A nanobody against the epsilon subunit of ATP synthase

The surface this nanobody covered was a largely hydrophobic patch of strands and adjoining loops, dotted with acidic side chains. It belonged to the epsilon subunit of the F1 part of ATP synthase, from Pseudomonadota. All the structures and binding effects described here came from computation, and none was measured.

The target sequence: MKFTLLTPAQQLAETEATYVTVAGEAGDFGVLPGHMPLVSTLRPGGTVSVTDKDGKTETFTVSAGVAEVSPTSVVILAETATRA

The starting nanobody: QVQLQESGGGLVQAGGSLRLSCAVSGSTSSIYRIDWYRQAPGKQRELVASLHIFDITLYADSVKGRFTITRDNAKNTVYLQMNSLKPEDTAVYYCHAAAPRSGGIGPPEEYWGQGTQVTVSS

Co-folded model of the target and the binder:
Amino acid sequence: MKFTLLTPAQQLAETEATYVTVAGEAGDFGVLPGHMPLVSTLRPGGTVSVTDKDGKTETFTVSAGVAEVSPTSVVILAETATRA
Amino acid sequence: QVQLQESGGGLVQAGGSLRLSCAVSGSTSSIYRIDWYRQAPGKQRELVASLHIFDITLYADSVKGRFTITRDNAKNTVYLQMNSLKPEDTAVYYCHAAAPRSGGIGPPEEYWGQGTQVTVSS
């Protein structure tokens, strides 16, 4: 599945992911390829992690924003984000 | 809860310009994405442009550099400025909005306008 992390300033990440974790305001959740469509607001100061097809994991600290999930994609839209 | 009304379609010669408007009303504060889609006769509906929260924009490759999505918060209106129009841009253009589902995490609430016809003649 395609993972994209966007802020108004730049695109911080774009990769093929096998697993994504999201700190949502309603609770933390994990995403695998084929996940049903869902949207969650982000917990400010929480983390988003992405694991690629080689098993390498990147972690980001995010501000307020939204995670948008489809069966083939995860798009994180945040006002600010930093790579851990 | 959210209502979308498109306007600004019409007939224009190739090379011309049009600006579409999408008036947004109802419970608008939770909307995180507003899109323009288009559907030509005999084709599937396709995404043209998206305006996400924080004014993050995305465009289909076929319209990059020619179309611009913007918004006027005072009027609760999203615009699609279409320049350098081609006959291939002829379609019904639809405004679409997405919002989080009430009560937390889940599938987005989606809203569609009725569409506005754009016809580009040679």

Residues are numbered sequentially along each chain, without an antibody numbering scheme. At the start, the binder's CDR1 set Y32 against the target's V39, V66 and E68, while R33 formed a salt bridge with E68. In CDR2, H52, I53, F54 and I56 covered a region that included the target's P8, G65 and L77. In CDR3, I105 rested near the target's L38, and G106 made a backbone hydrogen bond with V39. Each step added mutations to the running best and was compared with it.

The first step, R33→P in the binder's CDR1, scored far below the starting design. Arginine had paired with the target's E68, and with proline the complex could not be modelled reliably. Proline has no charge and restricts the backbone, so either effect could have been responsible. The mutation was dropped.

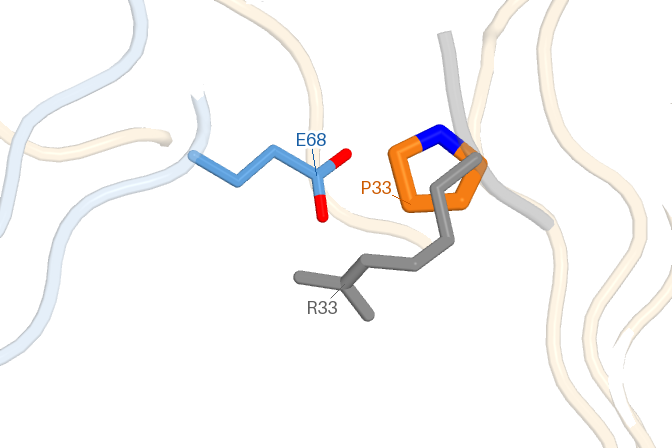
R33→P beside the target's E68, with the old side chain in gray, the new one in orange and target residues in blue. Here and below, any dashes link polar atoms that lie close in one sampled model; the text counts only contacts that most of the models share.

The next step combined Y32→P in CDR1 with P107→L in CDR3, and was predicted to diminish binding. The tyrosine had covered the target's V39 and V66 and hydrogen-bonded to E68, whereas P107 had only grazed M36, P37 and L38. No dependable binding geometry emerged, and the two effects could not be separated. Neither mutation was kept.

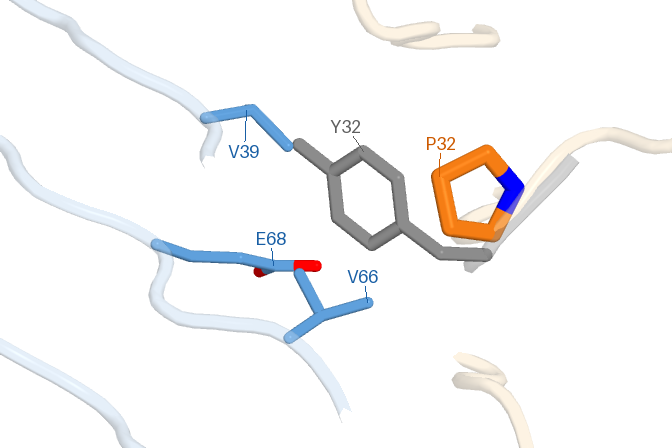
Y32→P with the target's V39, V66 and E68.

Y32→R on its own was expected to reduce affinity greatly. Arginine might in principle have paired with the target's E68, but the nanobody's placement became uncertain. A positive charge was apparently a poor substitute for an aromatic ring against the target's valines, and the tyrosine stayed.

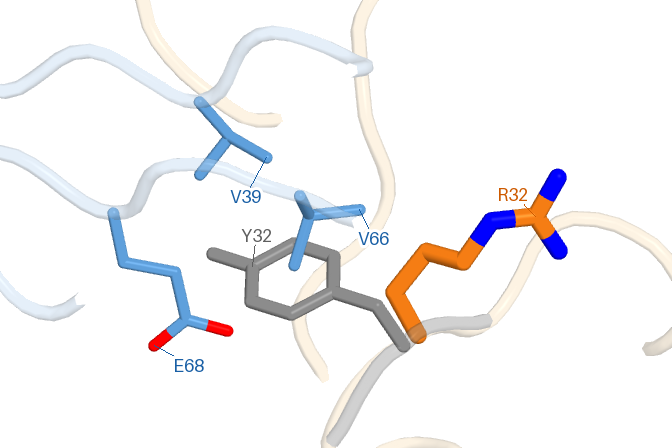
Y32→R with the target's V39, V66 and E68.

Pairing Y32→R with P107→T also scored far below the running best. Again no trustworthy complex replaced the tyrosine's contacts with the target's V39, V66 and E68. Since arginine alone had done similar damage, this said little about threonine at the edge of the interface, except that it offered no rescue.

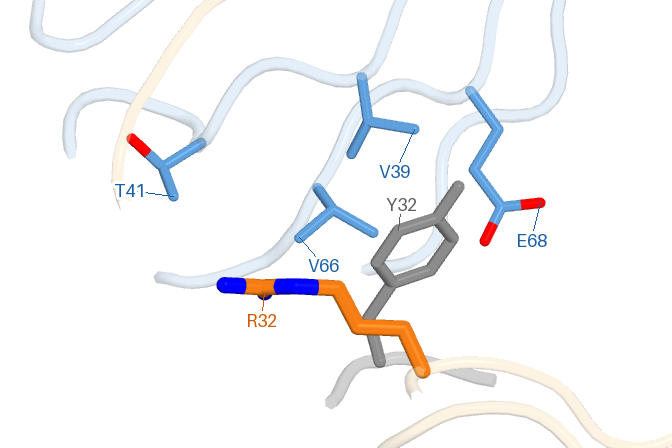
Y32→R with the target's V39, T41, V66 and E68.

With P108→H in CDR3, the nanobody was predicted to bind worse. The proline had only brushed the target's L38 and V39, and the variant could not be placed with confidence. Such light contacts did not explain the loss, though proline's rigidity may have helped shape the loop. It was retained.

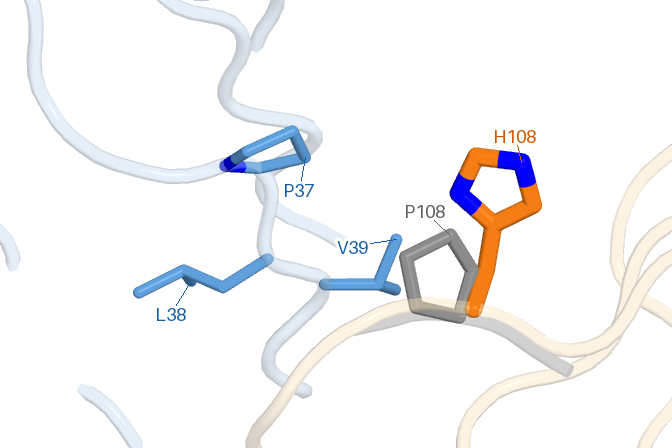
P108→H with the target's P37, L38 and V39.

Y32→D was predicted to diminish binding sharply, and was discarded. In place of a ring that covered the target's V39 and V66 and donated a hydrogen bond to E68, it offered a short, negative side chain. The geometry was unreliable, but lost packing and repulsion from E68 were both plausible causes.

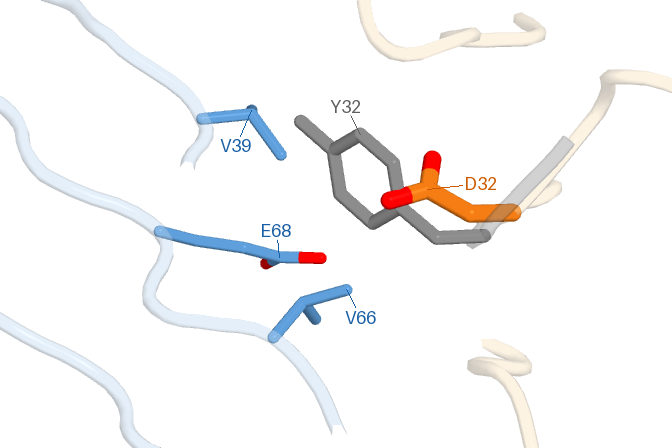
Y32→D with the target's V39, V66 and E68.

Y32→S together with I53→M in CDR2 scored below the running best. Serine kept a hydroxyl but lacked tyrosine's reach, and flexible methionine replaced a branched side chain that had fitted against the target's G65, V66 and L77. With no reliable complex, neither could be singled out, and the starting design remained the running best.

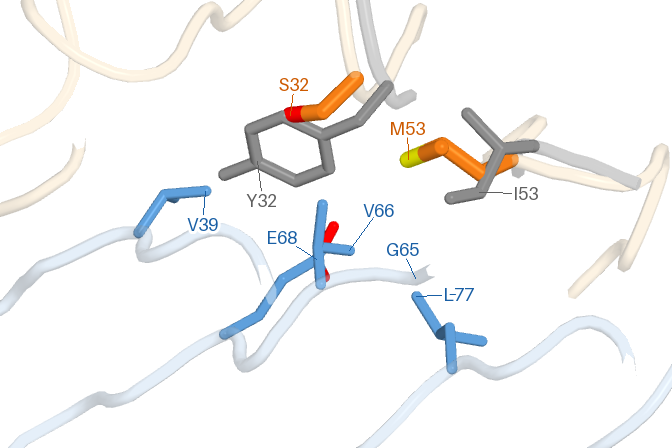
Y32→S and I53→M with the target's V39, G65, V66, E68 and L77.

P100→V in CDR3 was predicted to boost binding greatly. Proline had scarcely reached the target's V39, while valine settled against both V39 and T41. The binder's G104 also gained a backbone-to-backbone hydrogen bond with T41. Valine probably supplied a better hydrophobic fit and freed the loop to lie along the target's strand. This became the running best.

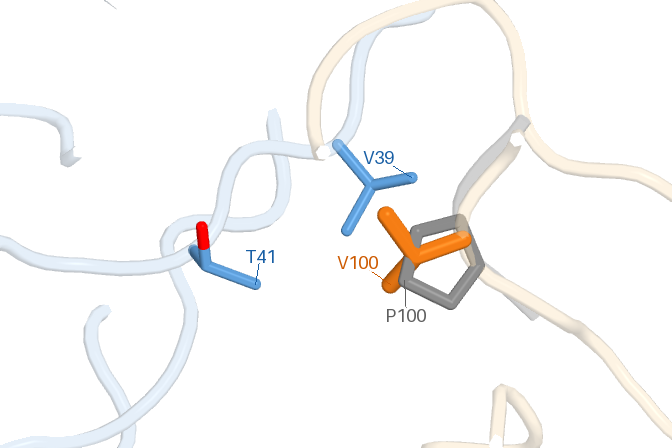
P100→V with the target's V39 and T41.

Next door, A99→S scored about level with the running best. Alanine and serine alike made only glancing contact with the target's V39, so the added hydroxyl seemed to have little to gain or disturb. Alanine stayed.

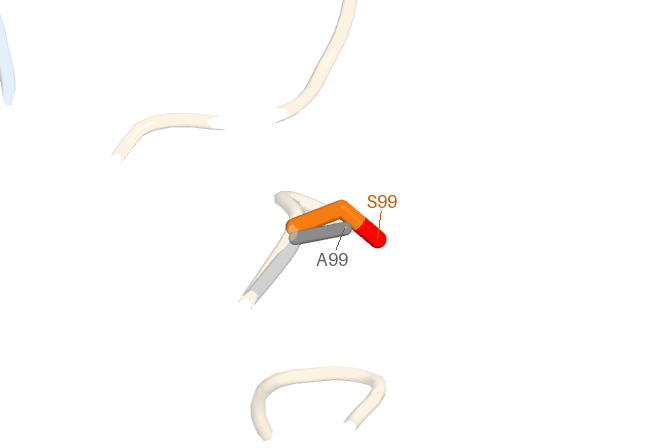
A99→S, with no target residue close enough to be drawn.

F54→K in CDR2 was expected to reduce affinity by a wide margin. Phenylalanine had nestled among the target's P8, A64, G65, L77, A78 and E79. Lysine kept only E79, forming a salt bridge with it, and the binder's I53 lost its contact with V66. An exposed ion pair apparently could not repay the loss of so much packing, and the mutation was set aside.

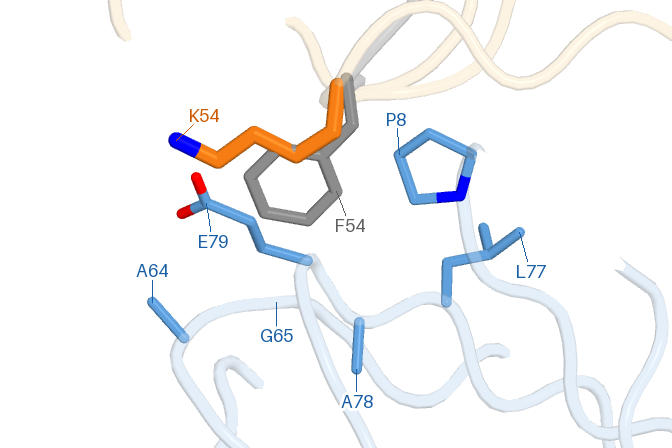
F54→K with the target's P8, A64, G65, L77, A78 and E79.

The combination of I34→V in CDR1 and H52→Y in CDR2 was predicted to bind better. Position 34 had no steady contact with the target before or after. Tyrosine lay against the target's L77 as histidine had, and the binder's L58 newly reached L6. A larger ring may have suited the leucine, or valine may have adjusted the nanobody's internal packing, but this step could not distinguish them. Both were carried forward.

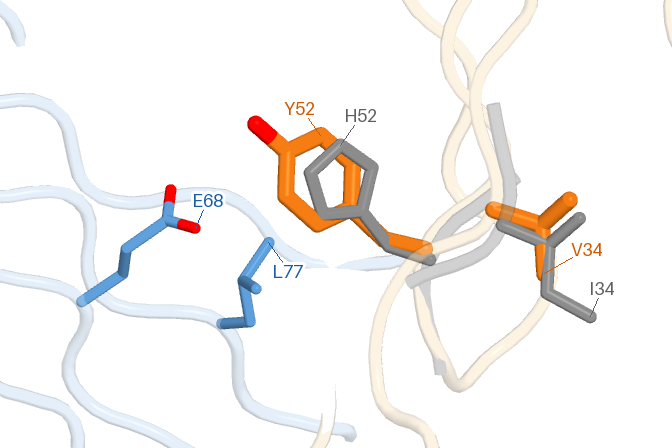
H52→Y and I34→V with the target's E68 and L77.

I53→V left predicted affinity essentially unchanged. Isoleucine had sat against the target's G65, V66 and L77, and the shorter valine only skimmed V66 and L77. The thinner contact carried no evident cost, which suggested some tolerance in size, but isoleucine was kept.

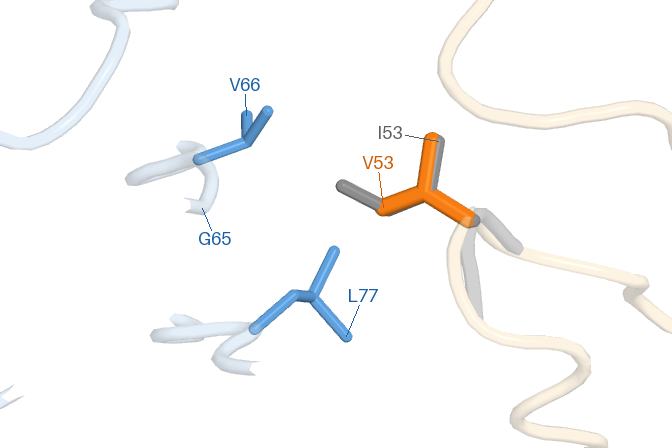
I53→V with the target's G65, V66 and L77.

G106→A in CDR3 was predicted to diminish binding. Its own backbone hydrogen bond with the target's V39 survived, but the binder's G104 lost its hydrogen bonding to T41, and P108 came away from P37. The added methyl group probably shifted a loop that relied on glycine's small size or flexibility. Glycine remained.

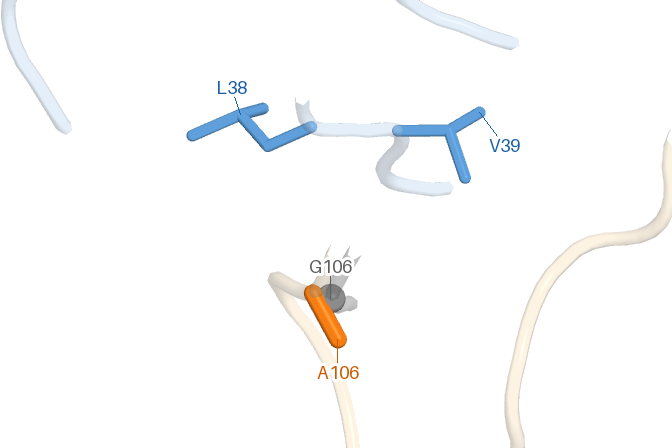
G106→A with the target's L38 and V39.

F54→Y scored about the same as the running best and was not adopted. The ring still met the target's P8, G65, A78 and E79, losing L77 while its hydroxyl bonded to the backbone of A64. Set beside the lysine result, this suggested that the aromatic ring mattered more than an added polar interaction.

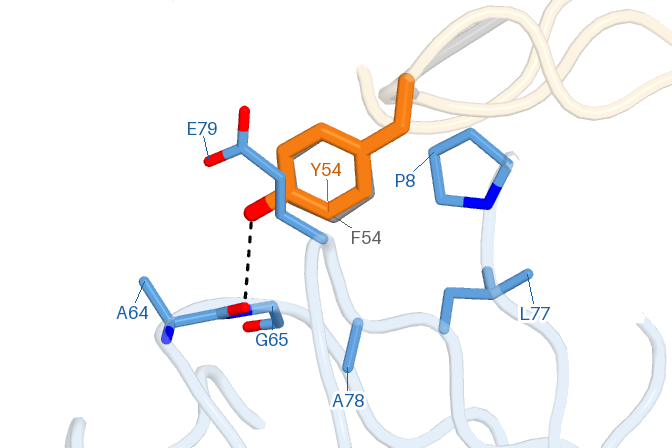
F54→Y with the target's P8, A64, G65, L77, A78 and E79.

Y52→F was expected to enhance affinity. Both rings leaned on the target's L77, so the contacts alone did not account for the gain. The only chemical difference was the hydroxyl, which may have been costly to bury beside a hydrophobic residue. This variant became the running best.

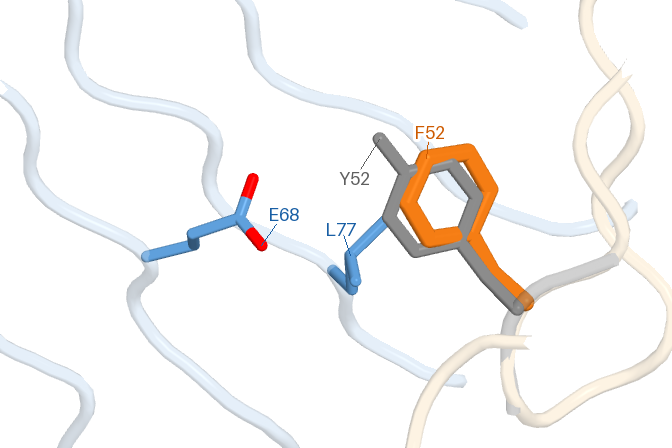
Y52→F with the target's E68 and L77.

Y32→G scored far below the running best and was rejected. Packing against the target's V39 and V66 disappeared along with the hydrogen bond to E68, leaving only a faint contact with that glutamate. As with the other replacements here, losing the tyrosine's combination of ring and hydroxyl was the likeliest explanation.

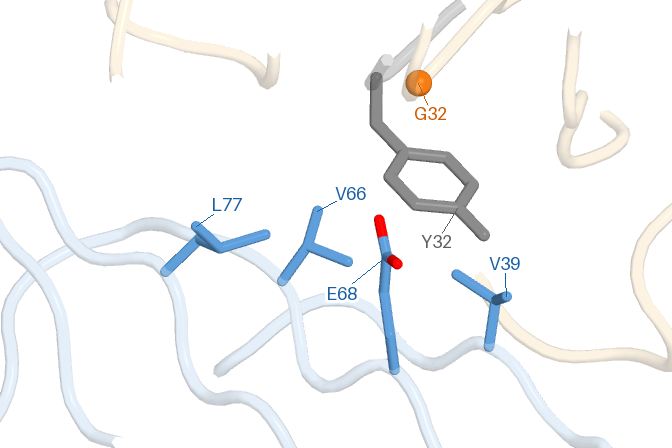
Y32→G with the target's V39, V66, E68 and L77.

I105→F in CDR3 made no appreciable difference to predicted binding. Phenylalanine kept isoleucine's contacts with the target's A26, L38 and S40 and reached F29 as well. The site seemed to accept a larger hydrophobic group without rewarding it, so isoleucine stayed.

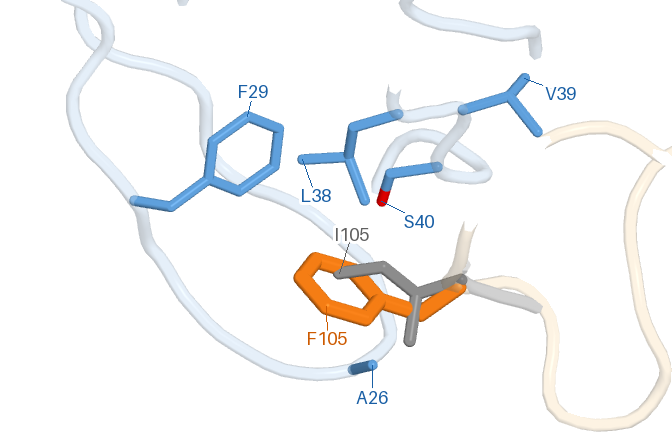
I105→F with the target's A26, F29, L38, V39 and S40.

The best design overall differed from the start by I34→V, H52→F (by way of tyrosine) and P100→V. It was predicted to bind far better than the starting nanobody, and its interface was modelled with confidence.

Its sequence: QVQLQESGGGLVQAGGSLRLSCAVSGSTSSIYRVDWYRQAPGKQRELVASLFIFDITLYADSVKGRFTITRDNAKNTVYLQMNSLKPEDTAVYYCHAAAVRSGGIGPPEEYWGQGTQVTVSS

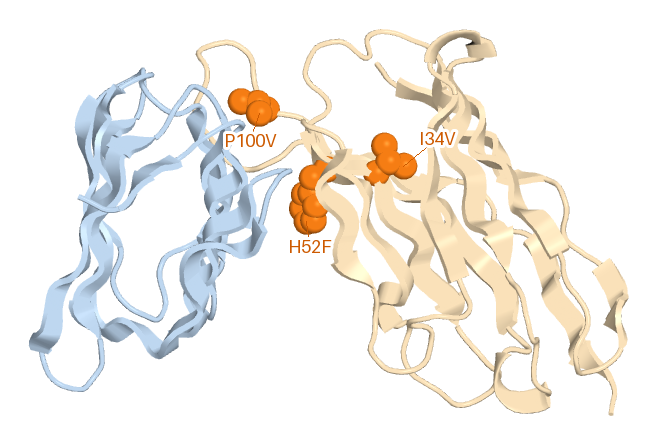
The whole final complex, with the target in pale blue, the binder in pale orange and the side chains that differ from the start as orange spheres.

Taken together, the predictions favored a binder that met the target's E68 with a hydrogen bond from Y32 and a salt bridge from R33, while the tyrosine ring covered V39 and V66. In CDR2 they favored hydrophobic side chains: phenylalanine at 52 against the target's L77, isoleucine or valine at 53, and an aromatic ring at 54 between P8 and A78. The binder's I56 and L58 extended this surface to the target's L6, though neither was varied.

In CDR3 they favored valine at 100 against the target's V39, a sizeable hydrophobic side chain at 105, and a loop whose G104 and G106 could make backbone hydrogen bonds with the target's T41 and V39. They argued against small or charged residues at 32, proline at 33, alanine at 106 and histidine at 108, and against giving up the ring at 54 for a salt bridge.